# Reshaping an antibody interface with a DUF1572 protein

The target is a DUF1572 domain-containing protein from Bacteroidota. Its binding site combines helices and loops, mixing aromatic, aliphatic and charged side chains.

Target sequence: MENAIQLANRFREVLLNGKWVANTNYNEQISQVTFEQAIKKVGTLNTIALLTYHINYYLEGVLNFFNTGKMEISDKFSFEMPPLNHDSDWIQLKSNILKNAENFALAIEQMSDTKLESVFLDKKYGTYRRNIEGMIEHCYYHLGQIVLIRKMINDQP

Starting antibody Fv: VH: QVQLVQSGAEVKKPGSSVKVSCKASGGTFSAPAYSWVRQAPGQGLEYLGWIPLYNGRTKYNEKFKGRVTITADKSTSTAYMELSSLRSEDTAVYYCARTDYEPFSDDEYDYWGQGTMVTVSS VL: DVVMTQSPLSLPVTLGQPASISCRSSQSLLYLNGNTYLYWFQQRPGQSPRRLIYKVSNRDSGVPDRFSGSGSGTDFTLKISRVEAEDVGVYYCMQSTHFPYTFGQGTKLEIK

Here is the predicted structure of the unmutated complex.
Amino acid sequence: MENAIQLANRFREVLLNGKWVANTNYNEQISQVTFEQAIKKVGTLNTIALLTYHINYYLEGVLNFFNTGKMEISDKFSFEMPPLNHDSDWIQLKSNILKNAENFALAIEQMSDTKLESVFLDKKYGTYRRNIEGMIEHCYYHLGQIVLIRKMINDQP
Amino acid sequence: QVQLVQSGAEVKKPGSSVKVSCKASGGTFSAPAYSWVRQAPGQGLEYLGWIPLYNGRTKYNEKFKGRVTITADKSTSTAYMELSSLRSEDTAVYYCARTDYEPFSDDEYDYWGQGTMVTVSS
Amino acid sequence: DVVMTQSPLSLPVTLGQPASISCRSSQSLLYLNGNTYLYWFQQRPGQSPRRLIYKVSNRDSGVPDRFSGSGSGTDFTLKISRVEAEDVGVYYCMQSTHFPYTFGQGTKLEIK
Repeated sequence: MENAIQLANRFREVLLNGKWVANTNYNEQISQVTFEQAIKKVGTLNTIALLTYHINYYLEGVLNFFNTGKMEISDKFSFEMPPLNHDSDWIQLKSNILKNAENFALAIEQMSDTKLESVFLDKKYGTYRRNIEGMIEHCYYHLGQIVLIRKMINDQP
Repeated sequence: QVQLVQSGAEVKKPGSSVKVSCKASGGTFSAPAYSWVRQAPGQGLEYLGWIPLYNGRTKYNEKFKGRVTITADKSTSTAYMELSSLRSEDTAVYYCARTDYEPFSDDEYDYWGQGTMVTVSS
Repeated sequence: DVVMTQSPLSLPVTLGQPASISCRSSQSLLYLNGNTYLYWFQQRPGQSPRRLIYKVSNRDSGVPDRFSGSGSGTDFTLKISRVEAEDVGVYYCMQSTHFPYTFGQGTKLEIK
């Protein structure tokens, strides 16, 4: 089993700085996305901004739980993004997800082996380890969507 | 187990305002959202608005926009609905409801207050 | 606004017999997260509404297993396998996929 540092580095890999699994990461992808591209609708697909909000929603909510013991998020609200009206809103969203990703990784690093194997919220959710691994997997799922959407936008005449 | 207790019945004149309270007891780590629903005598149910506690960003039915204000106080576990510029057609029972959403599962838990009769008459 | 249309609006039933209530929405109730937020409520005379079914087919705690929900997209059904005297009241479908959240007109269930 991976220790806390190894697990945190897998988390950084998908969001911040790695390439091994996907040949890219979230930071690399969104750093070159303009506001207009972030809100551009391609067919019925979710926008890059909405997917970024969705990932950040879970990072922020779970990080808050690590810090306070309160879980105040739900799948019901995970796509309830406030309107993005200005480029500065997109810049702020990008800044927030990258900050939350590093803080999340730092929080993982502080976890003991005992903490990683303890119950996360309720028995039905399994362990902290299982949920951190699930977050990594969830981020890869949406990274793939963002990469594809970017290619579709760039290939349009 | 969450229980919702609403404030008592009110008789109001047209043009005035009413504020109904809804106090919750119980509940823990769930993601609650409060709803306000009304029922005119002999009629069906009509949704007024909604407030999720995680961000406090209310949504209002457009029919009531400008007249309805929904707030929540986490420290007292109390939600409020204020309806202004009252008309005779606002005579109804006003219900508070709370839904506790599980974070990462399909489970939800729904709780309703006893209702508050608001009568608007000249 | 999403219109929720119930059928029938009046449902006289013999004790012990099954009952079925249809609800049709004017738009799909499938949400971006893959959930369908279609609910069923019971309101007994003089009481607050009580939720019976959430997200199409999930029974709330304390709801007898004779109640079941089914459907997808725009077409949904509440079934009572064997009607009991305590089931008298008005039944509402409700959606919370699209704001404003909306209720059906109600189906009054009576024992004949």

Antibody residues carry H: or L: for the heavy or light chain, and target residues have no prefix. Numbering is sequential along each chain. All structures and binding effects here are computed, not measured.

Initially, CDR-H3 lies against a hydrophobic patch around Tyr58, Met71 and Tyr125, CDR-H2 covers Phe77, and the light chain meets Lys76. Each step modifies the incumbent, the best design so far.

## Step 1: H:Phe29Ser + H:Tyr101His + H:Tyr109Arg

This variant ranks worse than the start. In CDR-H3, H:Tyr101 originally rests on Lys76 and Phe77, while H:Tyr109 and CDR-H1's H:Phe29 only graze the target. Losing aromatic surface may hurt, but the variant has no reliable pose to show it.

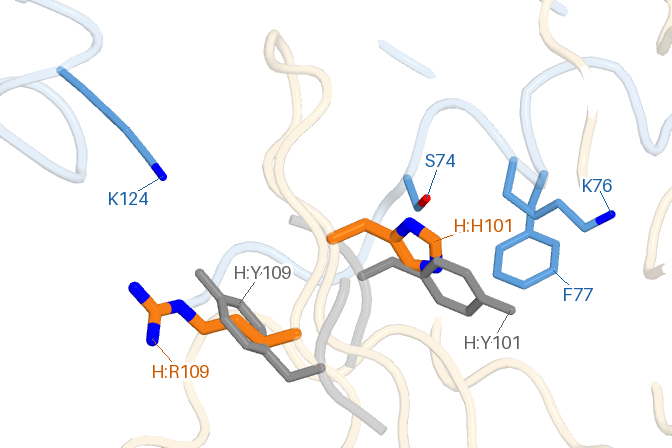
H:Tyr101His and H:Tyr109Arg near Lys76, Phe77 and Lys124, with old side chains gray, new ones orange and target residues blue. Throughout, dashed lines are the polar contacts of just the one model drawn; some don't hold up in repeat predictions, and the text doesn't count them.

## Step 2: H:Pro103Ile + L:Tyr37Gln + L:Tyr101Trp

Predicted affinity is essentially unchanged, so the start remains the incumbent. H:Ile103 keeps proline's backbone hydrogen bond to Asp75 but leaves Leu121. L:Gln37 hydrogen-bonds to Lys76 instead of packing there, and L:Trp101 finds no lasting partner. H:Ser105 gains a bond while L:Asn33 and L:Ser96 lose theirs, so gains and losses may cancel.

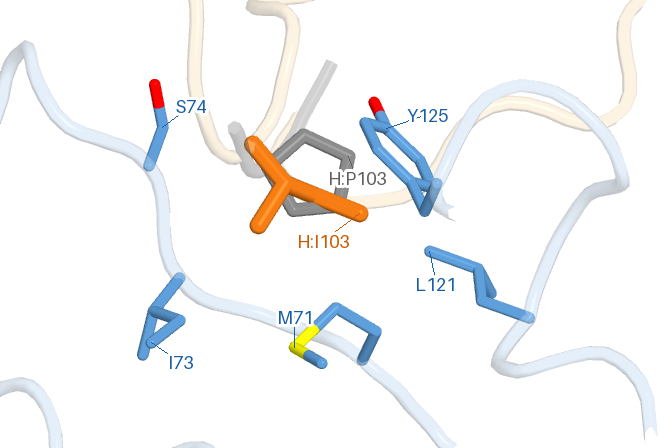
H:Pro103Ile beside Met71, Leu121 and Tyr125.

## Step 3: H:Ser30Met + H:Ala31Thr + L:Tyr101Asp

Predicted affinity falls sharply. In the incumbent, H:Ser30 brushes Met71, H:Ala31 touches Glu72 and Ile73, and L:Tyr101 skims Lys76. No dependable model of the new complex emerges, and these modest contacts do not explain the drop.

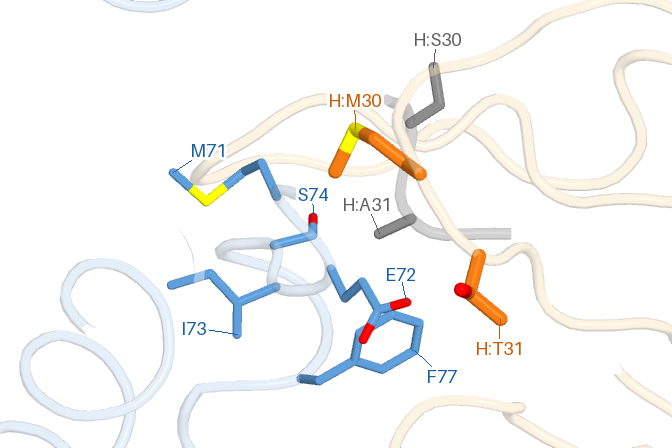
H:Ala31Thr and H:Ser30Met, laid onto the earlier pose, near Met71, Glu72 and Ile73.

## Step 4: H:Pro103Ile + H:Ser105Phe + L:Ser96Glu

The result is inferior by the score, and its placement is uncertain. H:Ile103 also appears in the neutral step 2, so suspicion leans toward the added bulk at H:105, near Lys124 and Tyr125, or the charge at L:96, whose backbone bonds to Lys76 in the incumbent.

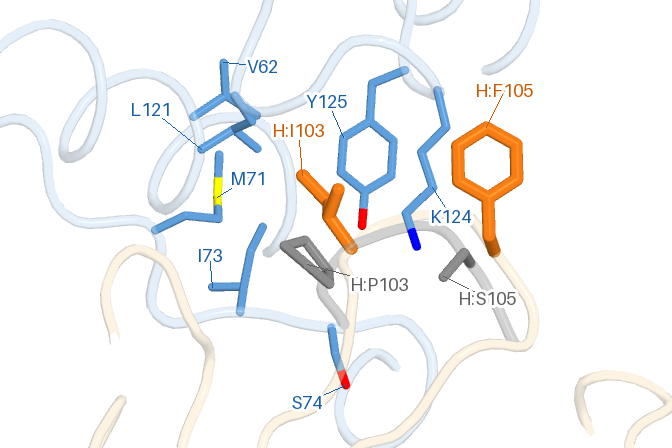
H:Pro103Ile and H:Ser105Phe with Met71, Lys124 and Tyr125.

## Step 5: H:Lys59Ile + L:Asn33Gly

This pair is predicted to diminish binding greatly. It removes the side chains behind H:Lys59's salt bridge to Glu80 and L:Asn33's contacts with Phe79 and the Asp75 backbone. Those losses may matter in this design, though no trustworthy pose confirms it.

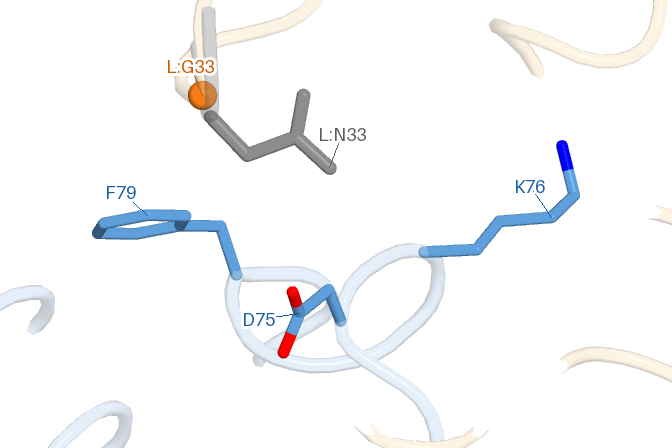
L:Asn33Gly beside Asp75, Lys76 and Phe79.

## Step 6: H:Glu102Asp + L:Tyr37Glu + L:Phe99Met

The combination ranks better and becomes the incumbent. In CDR-L1, L:Glu37 turns packing against Lys76 into a salt bridge. The shorter H:Asp102 keeps glutamate's links to Lys124 and Tyr125, while its backbone bonds to Asp75 instead of Ser74. L:Met99, like its predecessor, makes no stable contact.

Nearby, H:Pro103 gains a backbone bond to Tyr58 and H:Phe104 reaches Val62. Better charge pairing and loop seating plausibly outweigh the loss of salt bridges to Glu72 and Glu80.

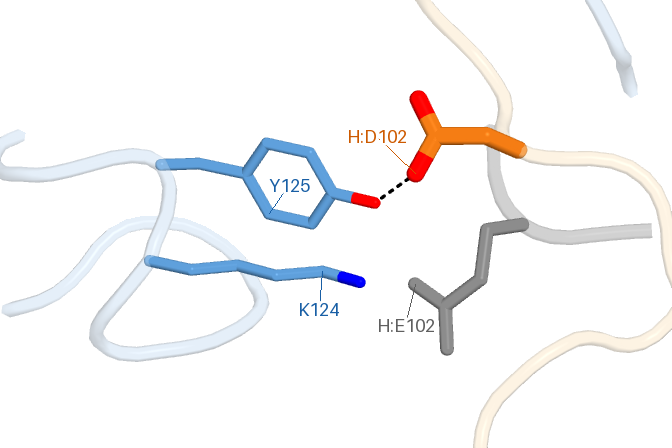
H:Glu102Asp with Lys124 and Tyr125.

## Step 7: H:Ala31His + H:Phe104Tyr

Against the new incumbent, this ranks far worse. H:Phe104 sits among Tyr58, Val62, Met71, Phe120 and Tyr125, where a tyrosine hydroxyl might be buried without a partner. Histidine could also be a poor match near Ile73 and Phe77. Without a credible pose, both ideas remain conjecture.

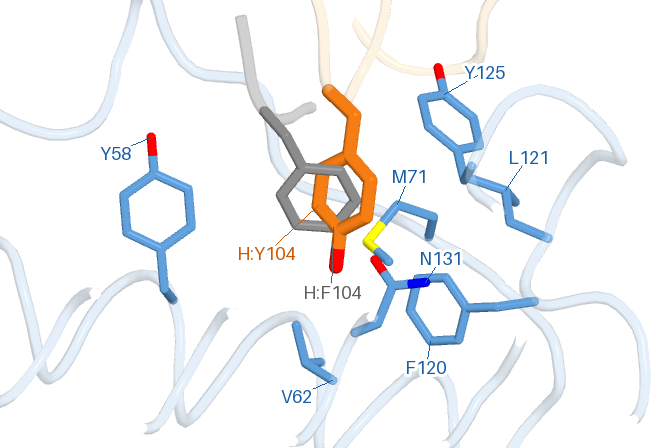
H:Phe104Tyr among Tyr58, Val62, Met71, Phe120 and Tyr125.

## Step 8: H:Ser30Phe + H:Ala31Ser + H:Tyr34Asp

These CDR-H1 replacements are far inferior by the score. The original residues touch the target lightly at most, so contacts offer no explanation, and the new pose is unresolved. Exchanging a ring for a charge at H:34 might unsettle the loop itself.

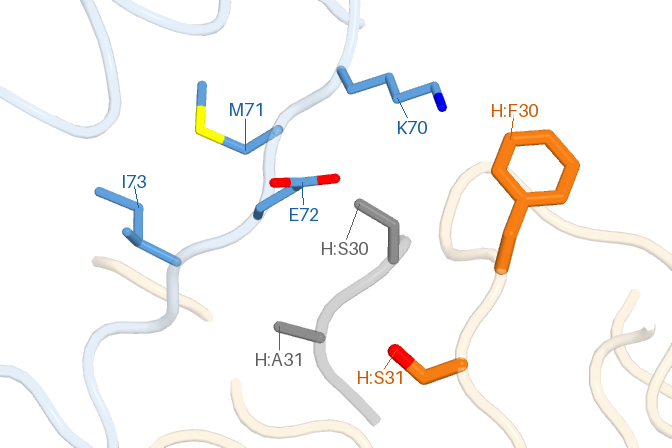
H:Ala31Ser and H:Ser30Phe, laid onto the earlier pose, near Met71, Glu72 and Ile73.

## Step 9: H:Tyr54Phe + H:Tyr109Phe

Predicted affinity falls steeply. In the incumbent, CDR-H2's H:Tyr54 hydrogen-bonds to Tyr53, and H:Tyr109 to Lys124. Phenylalanine keeps each ring but lacks the hydroxyl, suggesting that one or both bonds matter here, although the variant cannot be placed reliably.

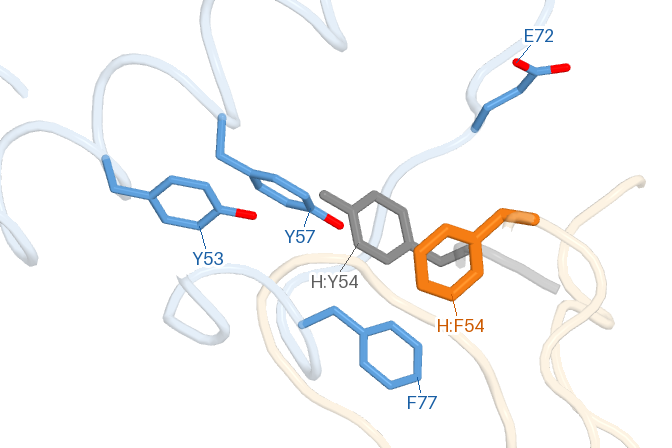
H:Tyr54Phe, laid onto the earlier pose, with Tyr53, Tyr57 and Phe77.

## Step 10: H:Ser30Thr + H:Pro103Ile + H:Phe104Trp

Predicted affinity rises, and all three replacements carry forward. H:Trp104 stays against Tyr58 and Tyr125 but trades Val62, Met71 and Phe120 for Asn131 and Met135. It also hydrogen-bonds to Asn131, presumably through the ring NH that phenylalanine lacks. H:Ile103 preserves the backbone bonds and adds packing with Leu121 and Tyr125, while H:Thr30 remains peripheral. The patch seems better filled, but no replacement earns sole credit.

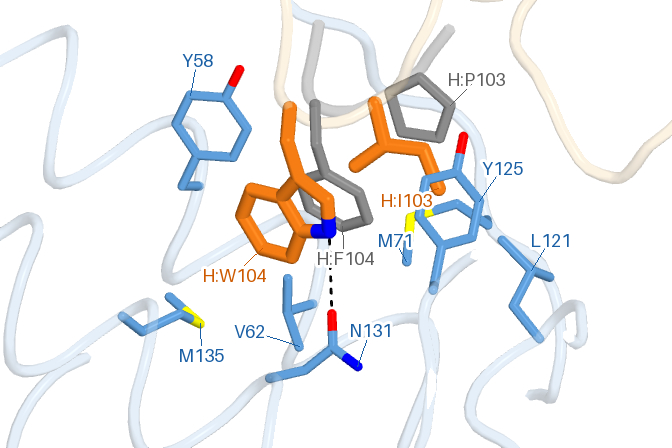
H:Phe104Trp and H:Pro103Ile with Tyr58, Met71, Tyr125, Asn131 and Met135.

## Step 11: H:Pro52Ile + H:Asp102Val + H:Ile103Pro

This set ranks worse than the updated incumbent. H:Ile52 still meets Phe77, but valine cannot reproduce aspartate's polar links to Lys124 and Tyr125. The pose shifts, and H:102 and H:103 lose their backbone bonds to Asp75. A restored salt bridge from H:Lys59 to Glu80 apparently cannot compensate.

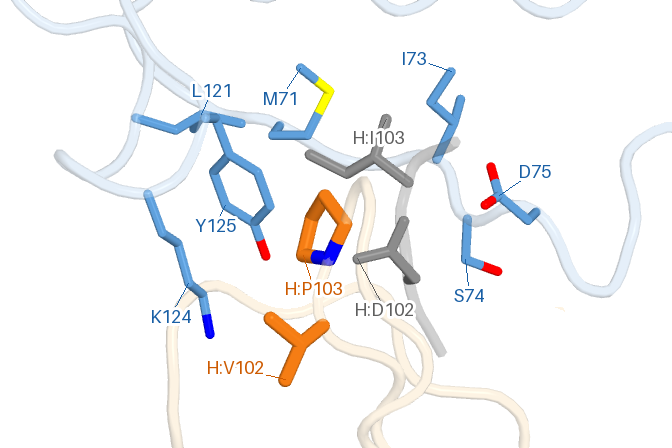
H:Ile103Pro and H:Asp102Val near Met71, Asp75, Lys124 and Tyr125.

## Step 12: H:Asp102Asn + H:Ile103Tyr

Together these are predicted to diminish binding. Neutral H:Asn102 keeps the hydrogen bond to Tyr125 but forfeits the Lys124 salt bridge. H:Tyr103 spreads across the hydrophobic patch, yet the binder moves and H:Trp104 loses its Tyr58 and Met135 packing and its Asn131 bond. The neighboring rings may compete for space.

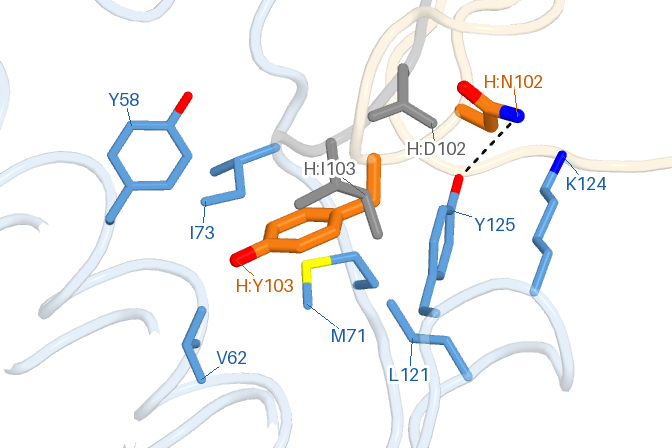
H:Ile103Tyr and H:Asp102Asn with Tyr58, Met71, Lys124 and Tyr125.

## Step 13: H:Tyr101Leu + L:Leu32Gly

By the score, this variant is greatly inferior. H:Leu101 still touches Lys76 and Phe77 and adds Ser74, while L:Gly32 gains a backbone bond to Asn46. However, L:Glu37 loses its salt bridge to Lys76. Perhaps the tyrosine ring helps hold that lysine in position, or glycine loosens CDR-L1.

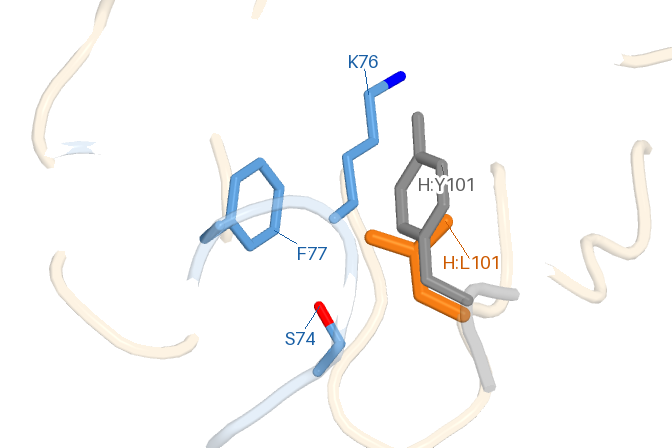
H:Tyr101Leu beside Ser74, Lys76 and Phe77.

## Step 14: H:Phe29Asp + L:Glu37Tyr

The design ranks far worse. H:Asp29 gives up phenylalanine's hydrophobic contact with Leu121, and restoring L:Tyr37 reduces the Lys76 salt bridge to packing. Either loss could be responsible, and renewed CDR-L1 contacts with Asp75 and Phe79 do not rescue the result.

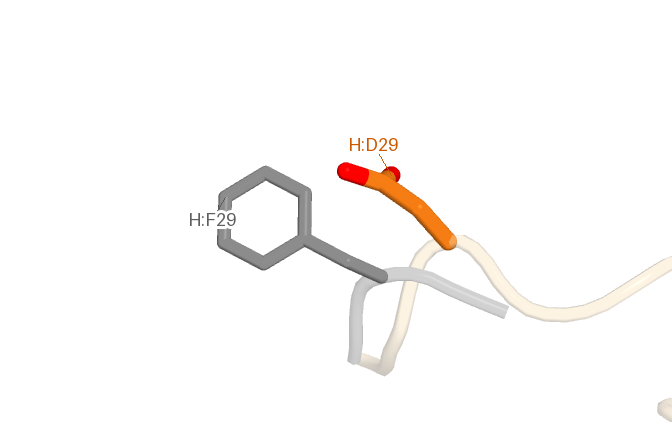
H:Phe29Asp, with the old binder laid onto the new pose and no target residue close enough to draw.

## Step 15: H:Tyr54Leu + H:Tyr101Val

Predicted affinity falls, leaving the step 10 incumbent in place. Both tyrosines lie against Phe77, and neither replacement does. In a shifted pose, H:Leu54 moves to Tyr57, Glu60, Gly61 and Asn64, and H:Val101 to Ser74. Although H:Pro32 picks up Phe77, H:Pro52 loses it, and the aromatic arrangement seems the better fit.

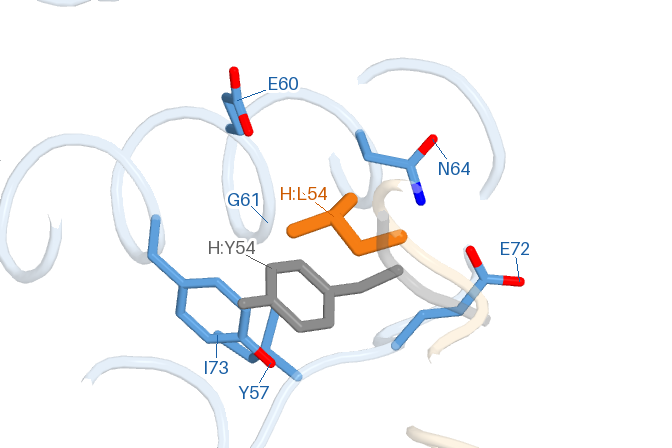
H:Tyr54Leu near Tyr57, Glu60, Gly61 and Asn64, with the old binder laid onto the new pose.

## Step 16: H:Ala31Tyr + H:Ile103Leu

This pair is predicted to boost binding greatly and is kept. Where alanine touches only Ile73, H:Tyr31 spans Glu72, Ile73, Ser74 and Phe77. H:Leu103 retains the backbone bonds to Tyr58 and Asp75, adds one to Tyr125, and exchanges Leu121 for Ile73. Broader ring coverage and leucine's branching farther from the backbone may both help.

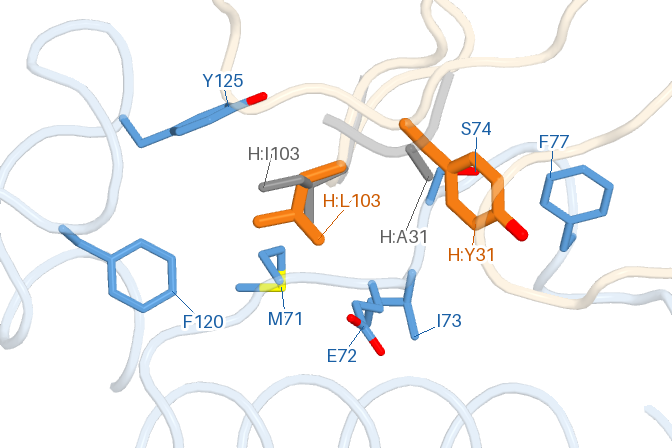
H:Ile103Leu and H:Ala31Tyr with Met71, Glu72, Ile73, Phe77 and Tyr125.

## The resulting design

The step 16 design is the overall best, ranking far better than the start with a confidently predicted interface. It carries H:Ser30Thr + H:Ala31Tyr + H:Glu102Asp + H:Pro103Leu + H:Phe104Trp + L:Tyr37Glu + L:Phe99Met.

Final sequence: VH: QVQLVQSGAEVKKPGSSVKVSCKASGGTFTYPAYSWVRQAPGQGLEYLGWIPLYNGRTKYNEKFKGRVTITADKSTSTAYMELSSLRSEDTAVYYCARTDYDLWSDDEYDYWGQGTMVTVSS VL: DVVMTQSPLSLPVTLGQPASISCRSSQSLLYLNGNTELYWFQQRPGQSPRRLIYKVSNRDSGVPDRFSGSGSGTDFTLKISRVEAEDVGVYYCMQSTHMPYTFGQGTKLEIK

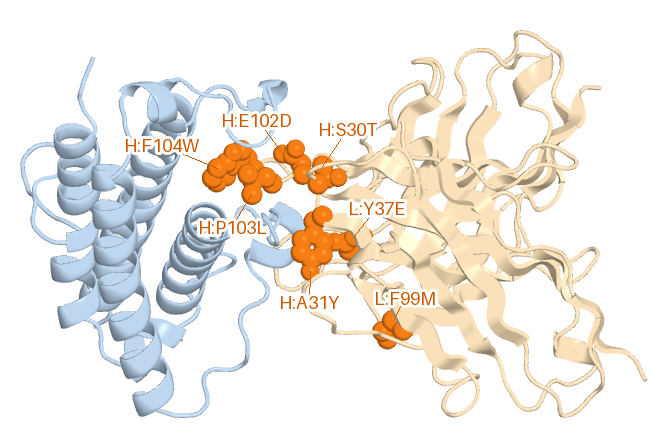
The final complex, with the target pale blue, the binder pale orange and side chains that differ from the start as orange spheres.

## What this target wants

The predictions favor a CDR-H3 that pairs its backbone with Asp75 and fills the hydrophobic patch, with leucine at H:103 and tryptophan at H:104 reaching Asn131 and Met135. They favor acids facing the lysines: H:Asp102 for Lys124 and L:Glu37 for Lys76. Aromatic residues complete the interface, with H:Tyr31, H:Trp50 and H:Tyr101 around Phe77, H:Tyr54 at Glu72, H:Phe29 at Leu121 and H:Tyr109 bonding to Lys124.

They disfavor variants that remove those acids, put tyrosine at H:103 or H:104, or replace the aromatics at H:29, H:54 and H:101. New contacts alone are a poor guide when established ones disappear. Because every step combines replacements, these single-position preferences remain inferences.